A helical surface that mixes acidic side chains with small hydroxyl groups poses a chemical problem: a binder that covers it must make up for the water those groups give up. The DUF3010 domain-containing protein from Flavobacterium presents such a surface, flanked by a strand and a loop that bear nonpolar residues. All structures and binding effects described here are computed predictions, not measurements.

Target sequence: MKVCAIEIKSNKIIFVVLEKDSDNQITESTGKVKTIVLDDDHNHSQVIDCIETIHSHFNSLEIDKIVILSRSSKGQFSSSGISFKLEGFIQAYKNKPVEFVSPKTLSAFYKKNTLGIAAQFSYQSEASKLAYYILNS

Starting binder sequence: MTPIERALDALVDYPGDDAIQARAYLRLLKLAGPDGGAPPAERRAREYLRMLLRRSDLTPEARRAIREVLQ

Co-folded model of the target and the binder:
């Protein structure tokens, strides 16, 4: 099973791709495209190109599922408008299932489990936790 | 500028799904770097660029930039 996990931070989409083989070994398969950025969400051409870049990236990864770390629309650190636009662009992908996981669900899993793979970079940490959770749940 | 960057610049604002798809895959190759592009992304970029060469609305500059990538 090959999963693409996503954390959205402001105008940036952060990817981690993990794969579980027939021997239950989990390997890092993100490749070199680790982020996609939308500079101006009021620019029509940039929005169109961003959407297509995201969807084309998913097509080229040959993944089974996409999972997004859900965002709070409430509370002290509510998400920006551009972040919810990026979430919607990802949800519009039609070729594979797109699912959400809450931070509370992820936190509950890691109270009883250990992350068995290191993220390549610190900014990928949450997406790595998410991908690993999906492959072990 | 790399051939991929020149093609992206030459294809800016061209309408149609073929141009939008070509720019998307070219952008992914640019983000991945010189030797980082996944084979499916490279193959798809080339496919859409070949489709674009059939269009009659390409400038000579755009046509040349596409052919440079396809070499």
């Amino acid at each position: 099973m090959k999963v693409c996990a996503i954390e959205i931070k402001s105008n940036k989409i952060i990817f981690v791709v993990l794969e579980k083989d027939s021997d239950n070994q989990i390997t890092e398969s993100t490749g070199k495209v680790k982020t996609i950025v939308l500079d101006d969400d009021h620019n029509h051409s940039q929005v169109i190109d961003c959407i297509e870049t995201i969807h084309s990236h998913f097509n080229s990864l040959e993944i089974d599922k996409i999972v997004i770390l859900s965002r709070s629309s409430k509370g002290q650190f509510s998400s920006s408008g551009i972040s919810f636009k990026l979430e919607g662009f990802i949800q519009a992908y039609k070729n594979k299932p797109v699912e959400f996981v809450s931070p509370k669900t992820l936190s509950a899993f890691y109270k009883k489990n250990t992350l068995g793979i290191a993220a390549q970079f610190s900014y990928q940490s949450e997406a790595s936790k998410l991908a690993y959770y999906i492959l072990n749940s | 500028m790399t051939p991929i960057e020149r093609a992206l610049d030459a294809l800016v604002d061209y309408p149609g799904d073929d141009a939008i798809q070509a720019r998307a895959y070219l952008r992914l190759l640019k983000l991945a770097g010189p030797d980082g592009g996944a084979p499916p992304a490279e193959r798809r970029a080339r496919e859409y660029l070949r489709m674009l060469l059939r269009r009659s609305d390409l400038t000579p500059e755009a046509r040349r930039a596409i052919r440079e990538v396809l070499q």

The 71-residue minibinder meets the target mainly through its second helix. There, Ile20 rests against target Ile48 and Glu52, Gln21 hydrogen bonds to Glu52, and Arg23 forms a salt bridge with Asp49. Further along, binder Ala24 contacts target Glu52, Tyr25 meets Ser56, and Arg27 meets Thr53. Binder Leu28 lies across target Thr53, Ser56 and His57, and Leu31 reaches Val33. Each round makes substitutions in the best binder so far, called the parent, and is judged against it.

The first round changes aspartate 13 to threonine, arginine 23 to phenylalanine and alanine 32 to methionine. Predicted affinity is far lower, and the variant cannot be placed reliably on the target. Asp13 and Ala32 only graze the target in the parent, so losing the Arg23 salt bridge to target Asp49 is a plausible cause, although the effects cannot be separated.

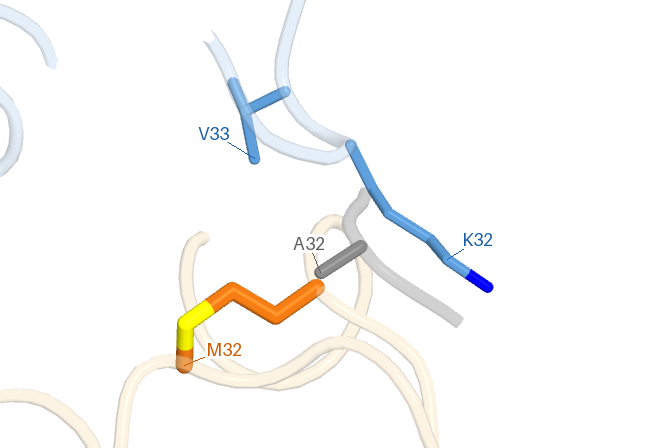
Alanine 32 to methionine is overlaid on the parent's pose, with the old side chain gray, the new one orange, and target Lys32 and Val33 blue. Throughout, dashed lines are the polar contacts of just the one model drawn; some don't hold up in repeat predictions, and the text doesn't count them.

Round two, glutamine 21 to threonine, is predicted to diminish binding sharply. Glutamine hydrogen bonds to target Glu52, whereas the variant has no dependable binding geometry. Threonine is also polar, but is probably too short to reach that partner.

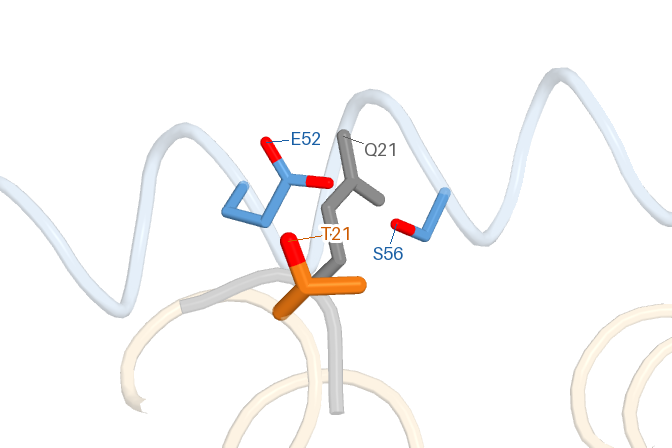
Glutamine 21 to threonine is shown beside target Glu52 and Ser56.

In round three, arginine 44 to asparagine comes out far behind in the prediction. The arginine, on the binder's third helix, only brushes target Asn59 and Ser60, yet without it the binder's placement becomes uncertain. The contacts do not explain so large an effect.

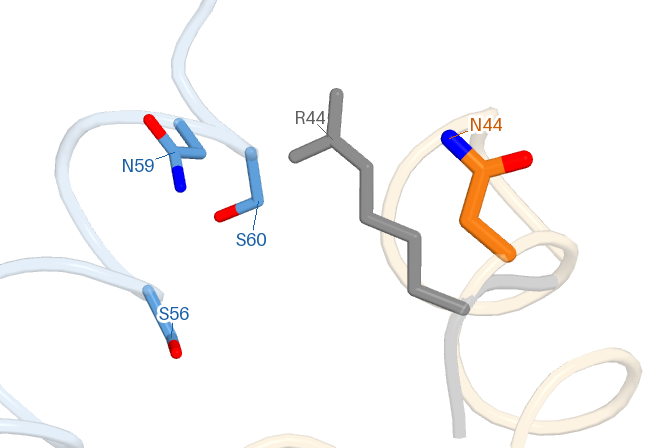
Arginine 44 to asparagine is overlaid on the parent's pose near target Ser56, Asn59 and Ser60.

Round four converts isoleucine 20 to tyrosine, and predicted affinity is much lower. Isoleucine fits against target Ile48 and Glu52, while tyrosine yields no convincing complex. The longer, rigid aromatic side chain may not fit the same space.

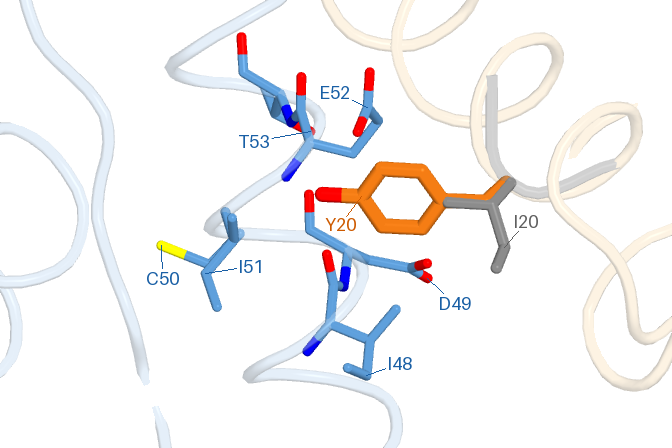
Isoleucine 20 to tyrosine is superimposed on the parent's pose beside target Ile48 through Thr53.

Changing leucine 28 to threonine in round five is predicted to diminish binding. Leucine spans target Thr53, Ser56 and His57, and the variant's placement is unreliable. Threonine offers less nonpolar surface and is less suited to a helix, either of which could matter. The starting design remains the parent.

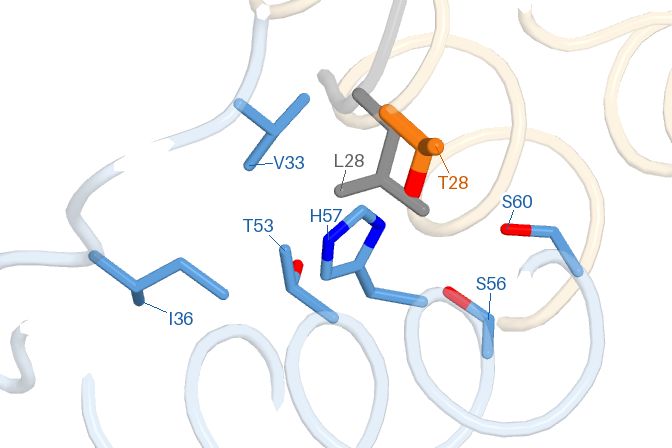
Leucine 28 to threonine appears among target residues including Thr53, Ser56 and His57.

Round six combines tyrosine 25 to asparagine, alanine 38 to tyrosine and arginine 44 to asparagine. The variant comes out ahead in the prediction and becomes the parent. In the binder's loop, where Ala38 has no lasting contact, Tyr38 lies against target Val33, His57 and Ser60 and hydrogen bonds to His57. Binder Asn25 replaces packing on target Ser56 with a hydrogen bond, Asn44 skims Ser56 and Ser60, and Ala24 gains contact with Thr53. The new loop contacts are a likely contributor, but this round cannot assign credit. Asn44, unfavorable alone in round three, is carried forward with the others.

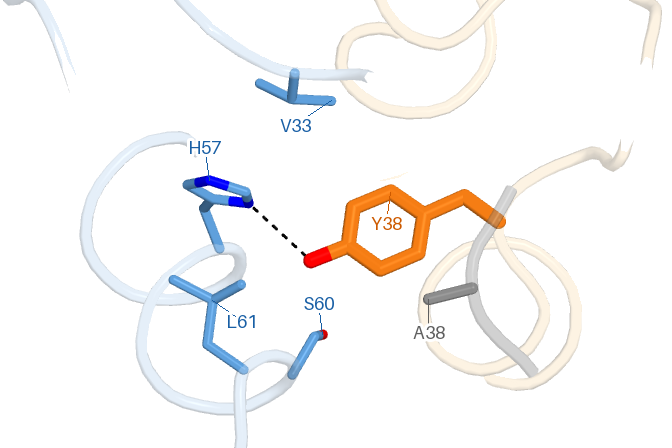
Alanine 38 to tyrosine is shown with target Val33, His57, Ser60 and Leu61.

With alanine 24 to leucine in round seven, predicted affinity is far lower. The alanine methyl group sits against target Glu52 and Thr53, and leucine leaves no trustworthy bound arrangement. The helices probably approach too closely here to admit a larger side chain.

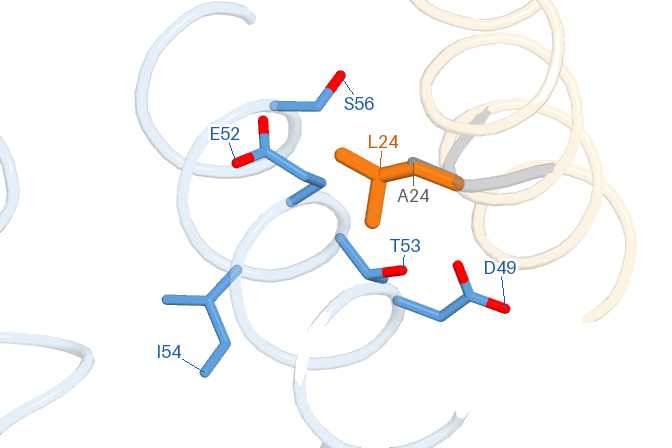
Alanine 24 to leucine is overlaid on the parent's pose near target residues including Glu52 and Thr53.

Round eight, proline 40 to lysine, is predicted to boost binding, and the substitution is kept. Both residues contact target Ser60 from the binder's third helix, while binder Ala24 loses its contact with Thr53, so packing offers no clear explanation. A positive charge near target Glu62 may help, as may release from proline's backbone constraint.

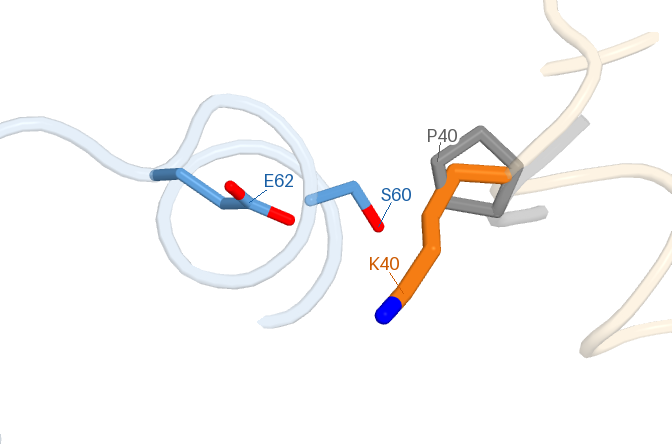
Proline 40 to lysine is shown beside target Ser60 and Glu62.

Round nine changes glutamine 21 to isoleucine, arginine 27 to glycine and aspartate 35 to glutamate. Together they come out far behind in the prediction, with no reliable complex. Isoleucine cannot hydrogen bond to target Glu52. Glycine, which tends to destabilize helices, removes an arginine that in this parent lies on target Thr53 and hydrogen bonds to the Val37 backbone. Either loss seems more consequential than altering loop residue Asp35, which scarcely reaches target Lys32.

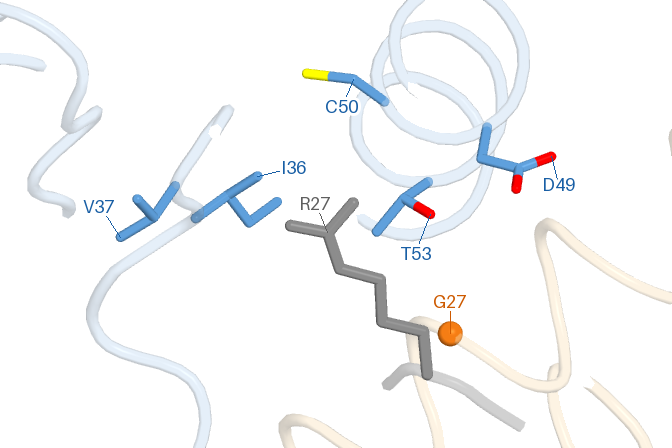
Arginine 27 to glycine appears with target Ile36, Val37, Asp49, Cys50 and Thr53.

In round ten, arginine 27 to methionine, leucine 28 to proline and alanine 32 to arginine are predicted to diminish binding greatly. No credible bound position emerges. Methionine cannot replace the hydrogen bond to target Val37, and proline may distort the helix where Leu28 now covers target Val33, Thr53, Ser56 and His57. The new arginine could also be repelled by target Lys32, so no single cause is established.

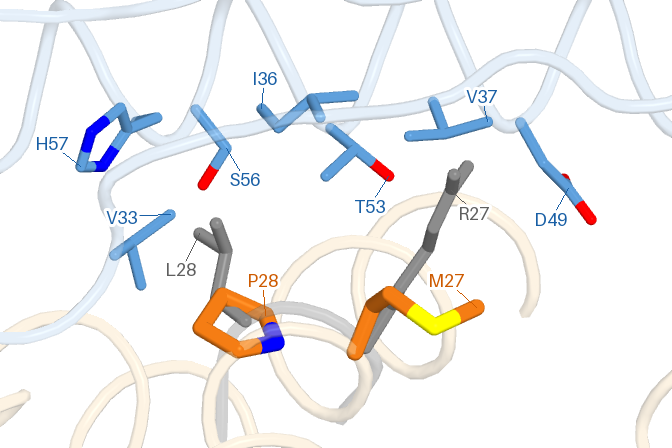
Leucine 28 to proline and arginine 27 to methionine are overlaid on the parent's pose near target residues including Val33, Val37, Thr53 and His57.

Round eleven returns tyrosine 38 to alanine, and predicted affinity is much lower. Alanine makes no sustained contact, giving up the packing on target Val33, His57 and Ser60 and the hydrogen bonds to the side chain and backbone of His57. This reversal isolates Tyr38 and supports a major role for it in round six.

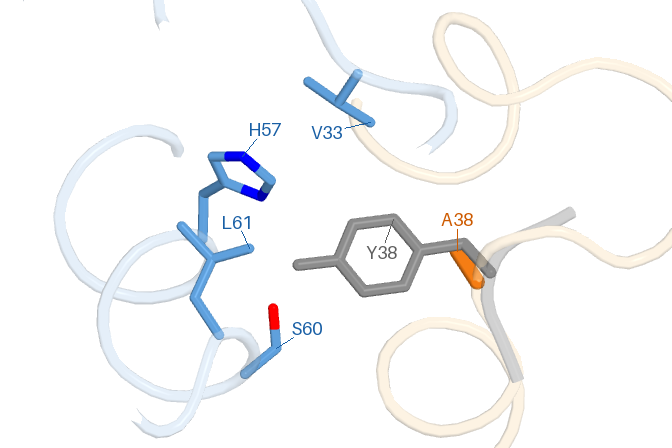
Tyrosine 38 to alanine is shown against target Val33, His57, Ser60 and Leu61.

Round twelve brings together alanine 24 to asparagine, leucine 31 to threonine and glycine 37 to tyrosine. The variant comes out far behind in the prediction, and its placement is uncertain. Asparagine may crowd target Glu52, and threonine may fall short of target Val33. Gly37 hardly meets target Lys32, but its flexibility could matter to the binder's loop. Any of these might contribute.

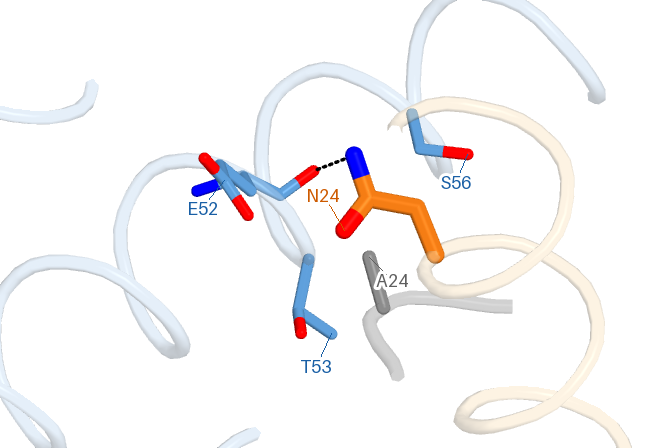
Alanine 24 to asparagine appears beside target Glu52, Thr53 and Ser56.

Leucine 28 to methionine, in round thirteen, is predicted to diminish binding severely. Leucine's fit against target Val33, Thr53, Ser56 and His57 gives way to an ill-defined complex. Since methionine is also nonpolar and similar in volume, leucine's branched shape appears to matter.

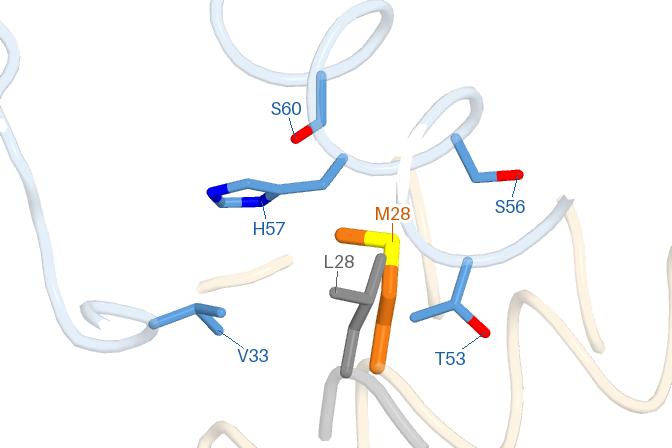
Leucine 28 to methionine is shown with target Val33, Thr53, Ser56, His57 and Ser60.

Round fourteen changes leucine 31 to tyrosine and leaves predicted affinity essentially unchanged. Tyrosine keeps the contact with target Val33, extends to Thr35 and Ile36, and hydrogen bonds to the Val37 backbone. Target Thr53 also gains packing from binder Ala24 and a hydrogen bond from Arg27. The cost of burying polar groups may offset these additions, and the parent retains leucine.

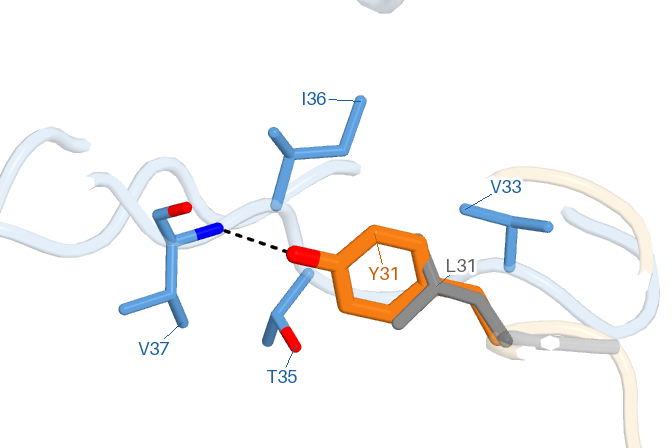
Leucine 31 to tyrosine appears alongside target Val33, Thr35, Ile36 and Val37.

For leucine 28 to asparagine in round fifteen, predicted affinity is far lower. The binder no longer has a well-defined position. Asparagine branches much as leucine does, but its amide is probably a poor replacement for hydrocarbon against target Val33, Thr53, Ser56 and His57. Taken with methionine, this suggests that both shape and nonpolar character count.

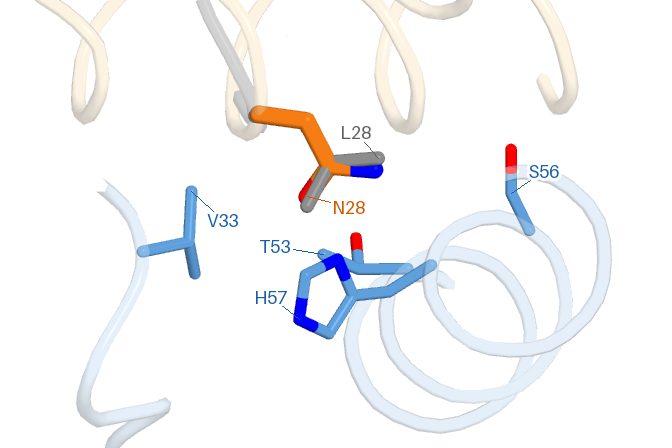
Leucine 28 to asparagine is superimposed on the parent's pose beside target Val33, Thr53, Ser56 and His57.

Round sixteen, tyrosine 38 to threonine, comes out far behind in the prediction and gives no dependable complex. Threonine retains a hydroxyl group, but presumably cannot replace the ring that covers target Val33, His57 and Ser60 and carries the hydroxyl within reach of the histidine.

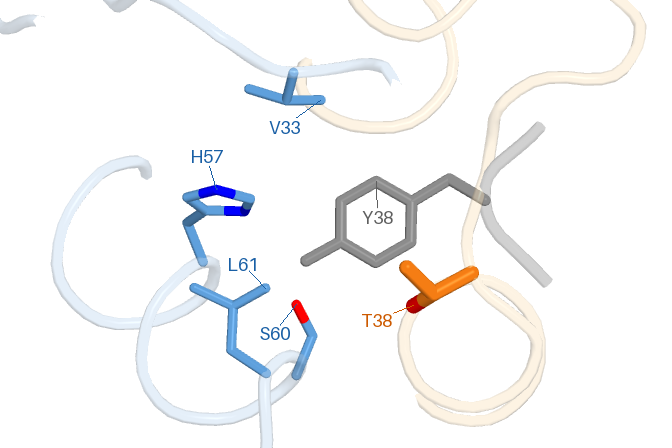
Tyrosine 38 to threonine is shown near target Val33, His57, Ser60 and Leu61.

Round seventeen changes glutamine 21 to methionine, asparagine 25 to leucine and lysine 40 to alanine. Predicted affinity is much lower. The hydrogen bonds from Gln21 to target Glu52 and from Asn25 to target Ser56 give way to glancing contacts, and Ala40 no longer holds against target Ser60. Nonpolar replacements seem poorly matched to these polar partners, though their separate effects are unknown.

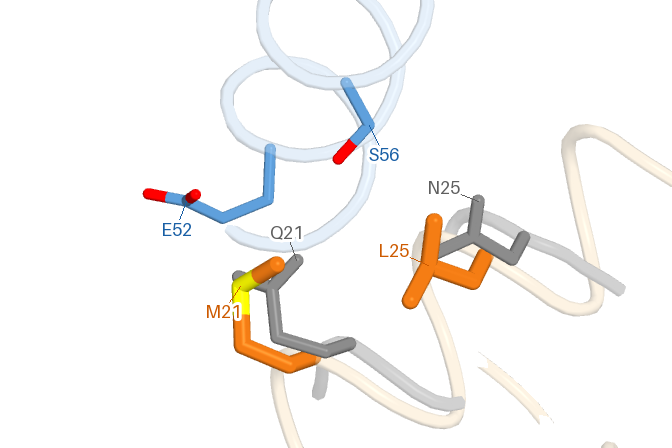
Glutamine 21 to methionine and asparagine 25 to leucine appear with target Glu52 and Ser56.

In round eighteen, glutamine 21 to lysine is predicted to boost binding, and this variant becomes the parent. Lysine lies against target Glu52 in place of the glutamine hydrogen bond. Binder Ala24 regains contact with target Thr53, while Asn25 loses its hydrogen bond to Ser56. A long, positively charged side chain plausibly suits this acidic patch, although no salt bridge to Glu52 is modelled.

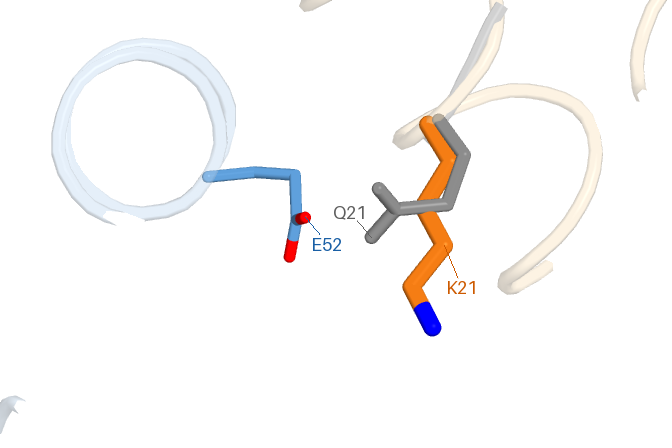
Glutamine 21 to lysine is shown beside target Glu52.

Round nineteen combines leucine 31 to tyrosine, lysine 40 to aspartate and glutamate 47 to arginine. The variant comes out behind in the prediction, so the parent stands. In this parent, Lys40 forms a salt bridge with target Glu62; aspartate keeps the Ser60 contact but brings a like charge close to that glutamate. Tyr31 contacts target Val33 and Ile36 and hydrogen bonds to the Val37 backbone, while neither residue at binder position 47 engages the target steadily. Binder Asp13 also loses a hydrogen bond to target Ser45. Because Tyr31 alone is neutral in round fourteen, charge repulsion is a likely, though unproven, cause.

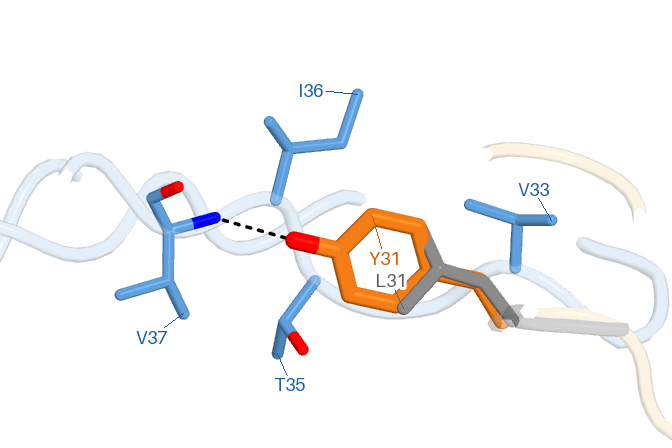
Leucine 31 to tyrosine is shown with target Val33, Thr35, Ile36 and Val37.

The best design overall is the variant from round eighteen, whose predicted affinity is far higher than that of the start and whose interface is modelled with confidence. It carries glutamine 21 to lysine, tyrosine 25 to asparagine, alanine 38 to tyrosine, proline 40 to lysine and arginine 44 to asparagine.

Final binder sequence: MTPIERALDALVDYPGDDAIKARANLRLLKLAGPDGGYPKAERNAREYLRMLLRRSDLTPEARRAIREVLQ

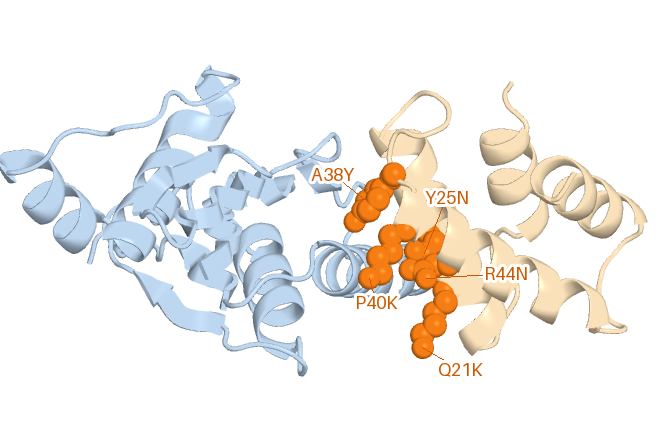
The whole final complex shows the target in pale blue and the binder in pale orange, with side chains that differ from the start as orange spheres.

For this target, the predictions favor a closely fitted helix supported by an aromatic loop residue. On the binder helix, that means isoleucine at 20 against target Ile48 and Glu52, a small alanine at 24 against Glu52 and Thr53, and leucine at 28 across Val33, Thr53, Ser56 and His57. In the loop, tyrosine at 38 supplies both a broad ring and hydrogen bonding to target His57. Binder position 31 is more permissive, accepting leucine or tyrosine beside Val33.

Around this core, the predictions favor long, positive side chains: lysine at 21 near target Glu52 and lysine at 40 near Glu62. Binder Arg23, paired with target Asp49, and Arg27, bonded to the Val37 backbone, also appear worth keeping, as does Asp13 beside Ser45, although these are changed only in combinations. The changes to avoid are added bulk at 20 or 24, replacement of Leu28 even by a similar residue, short side chains at 21 or 38, and probably a negative charge at 40.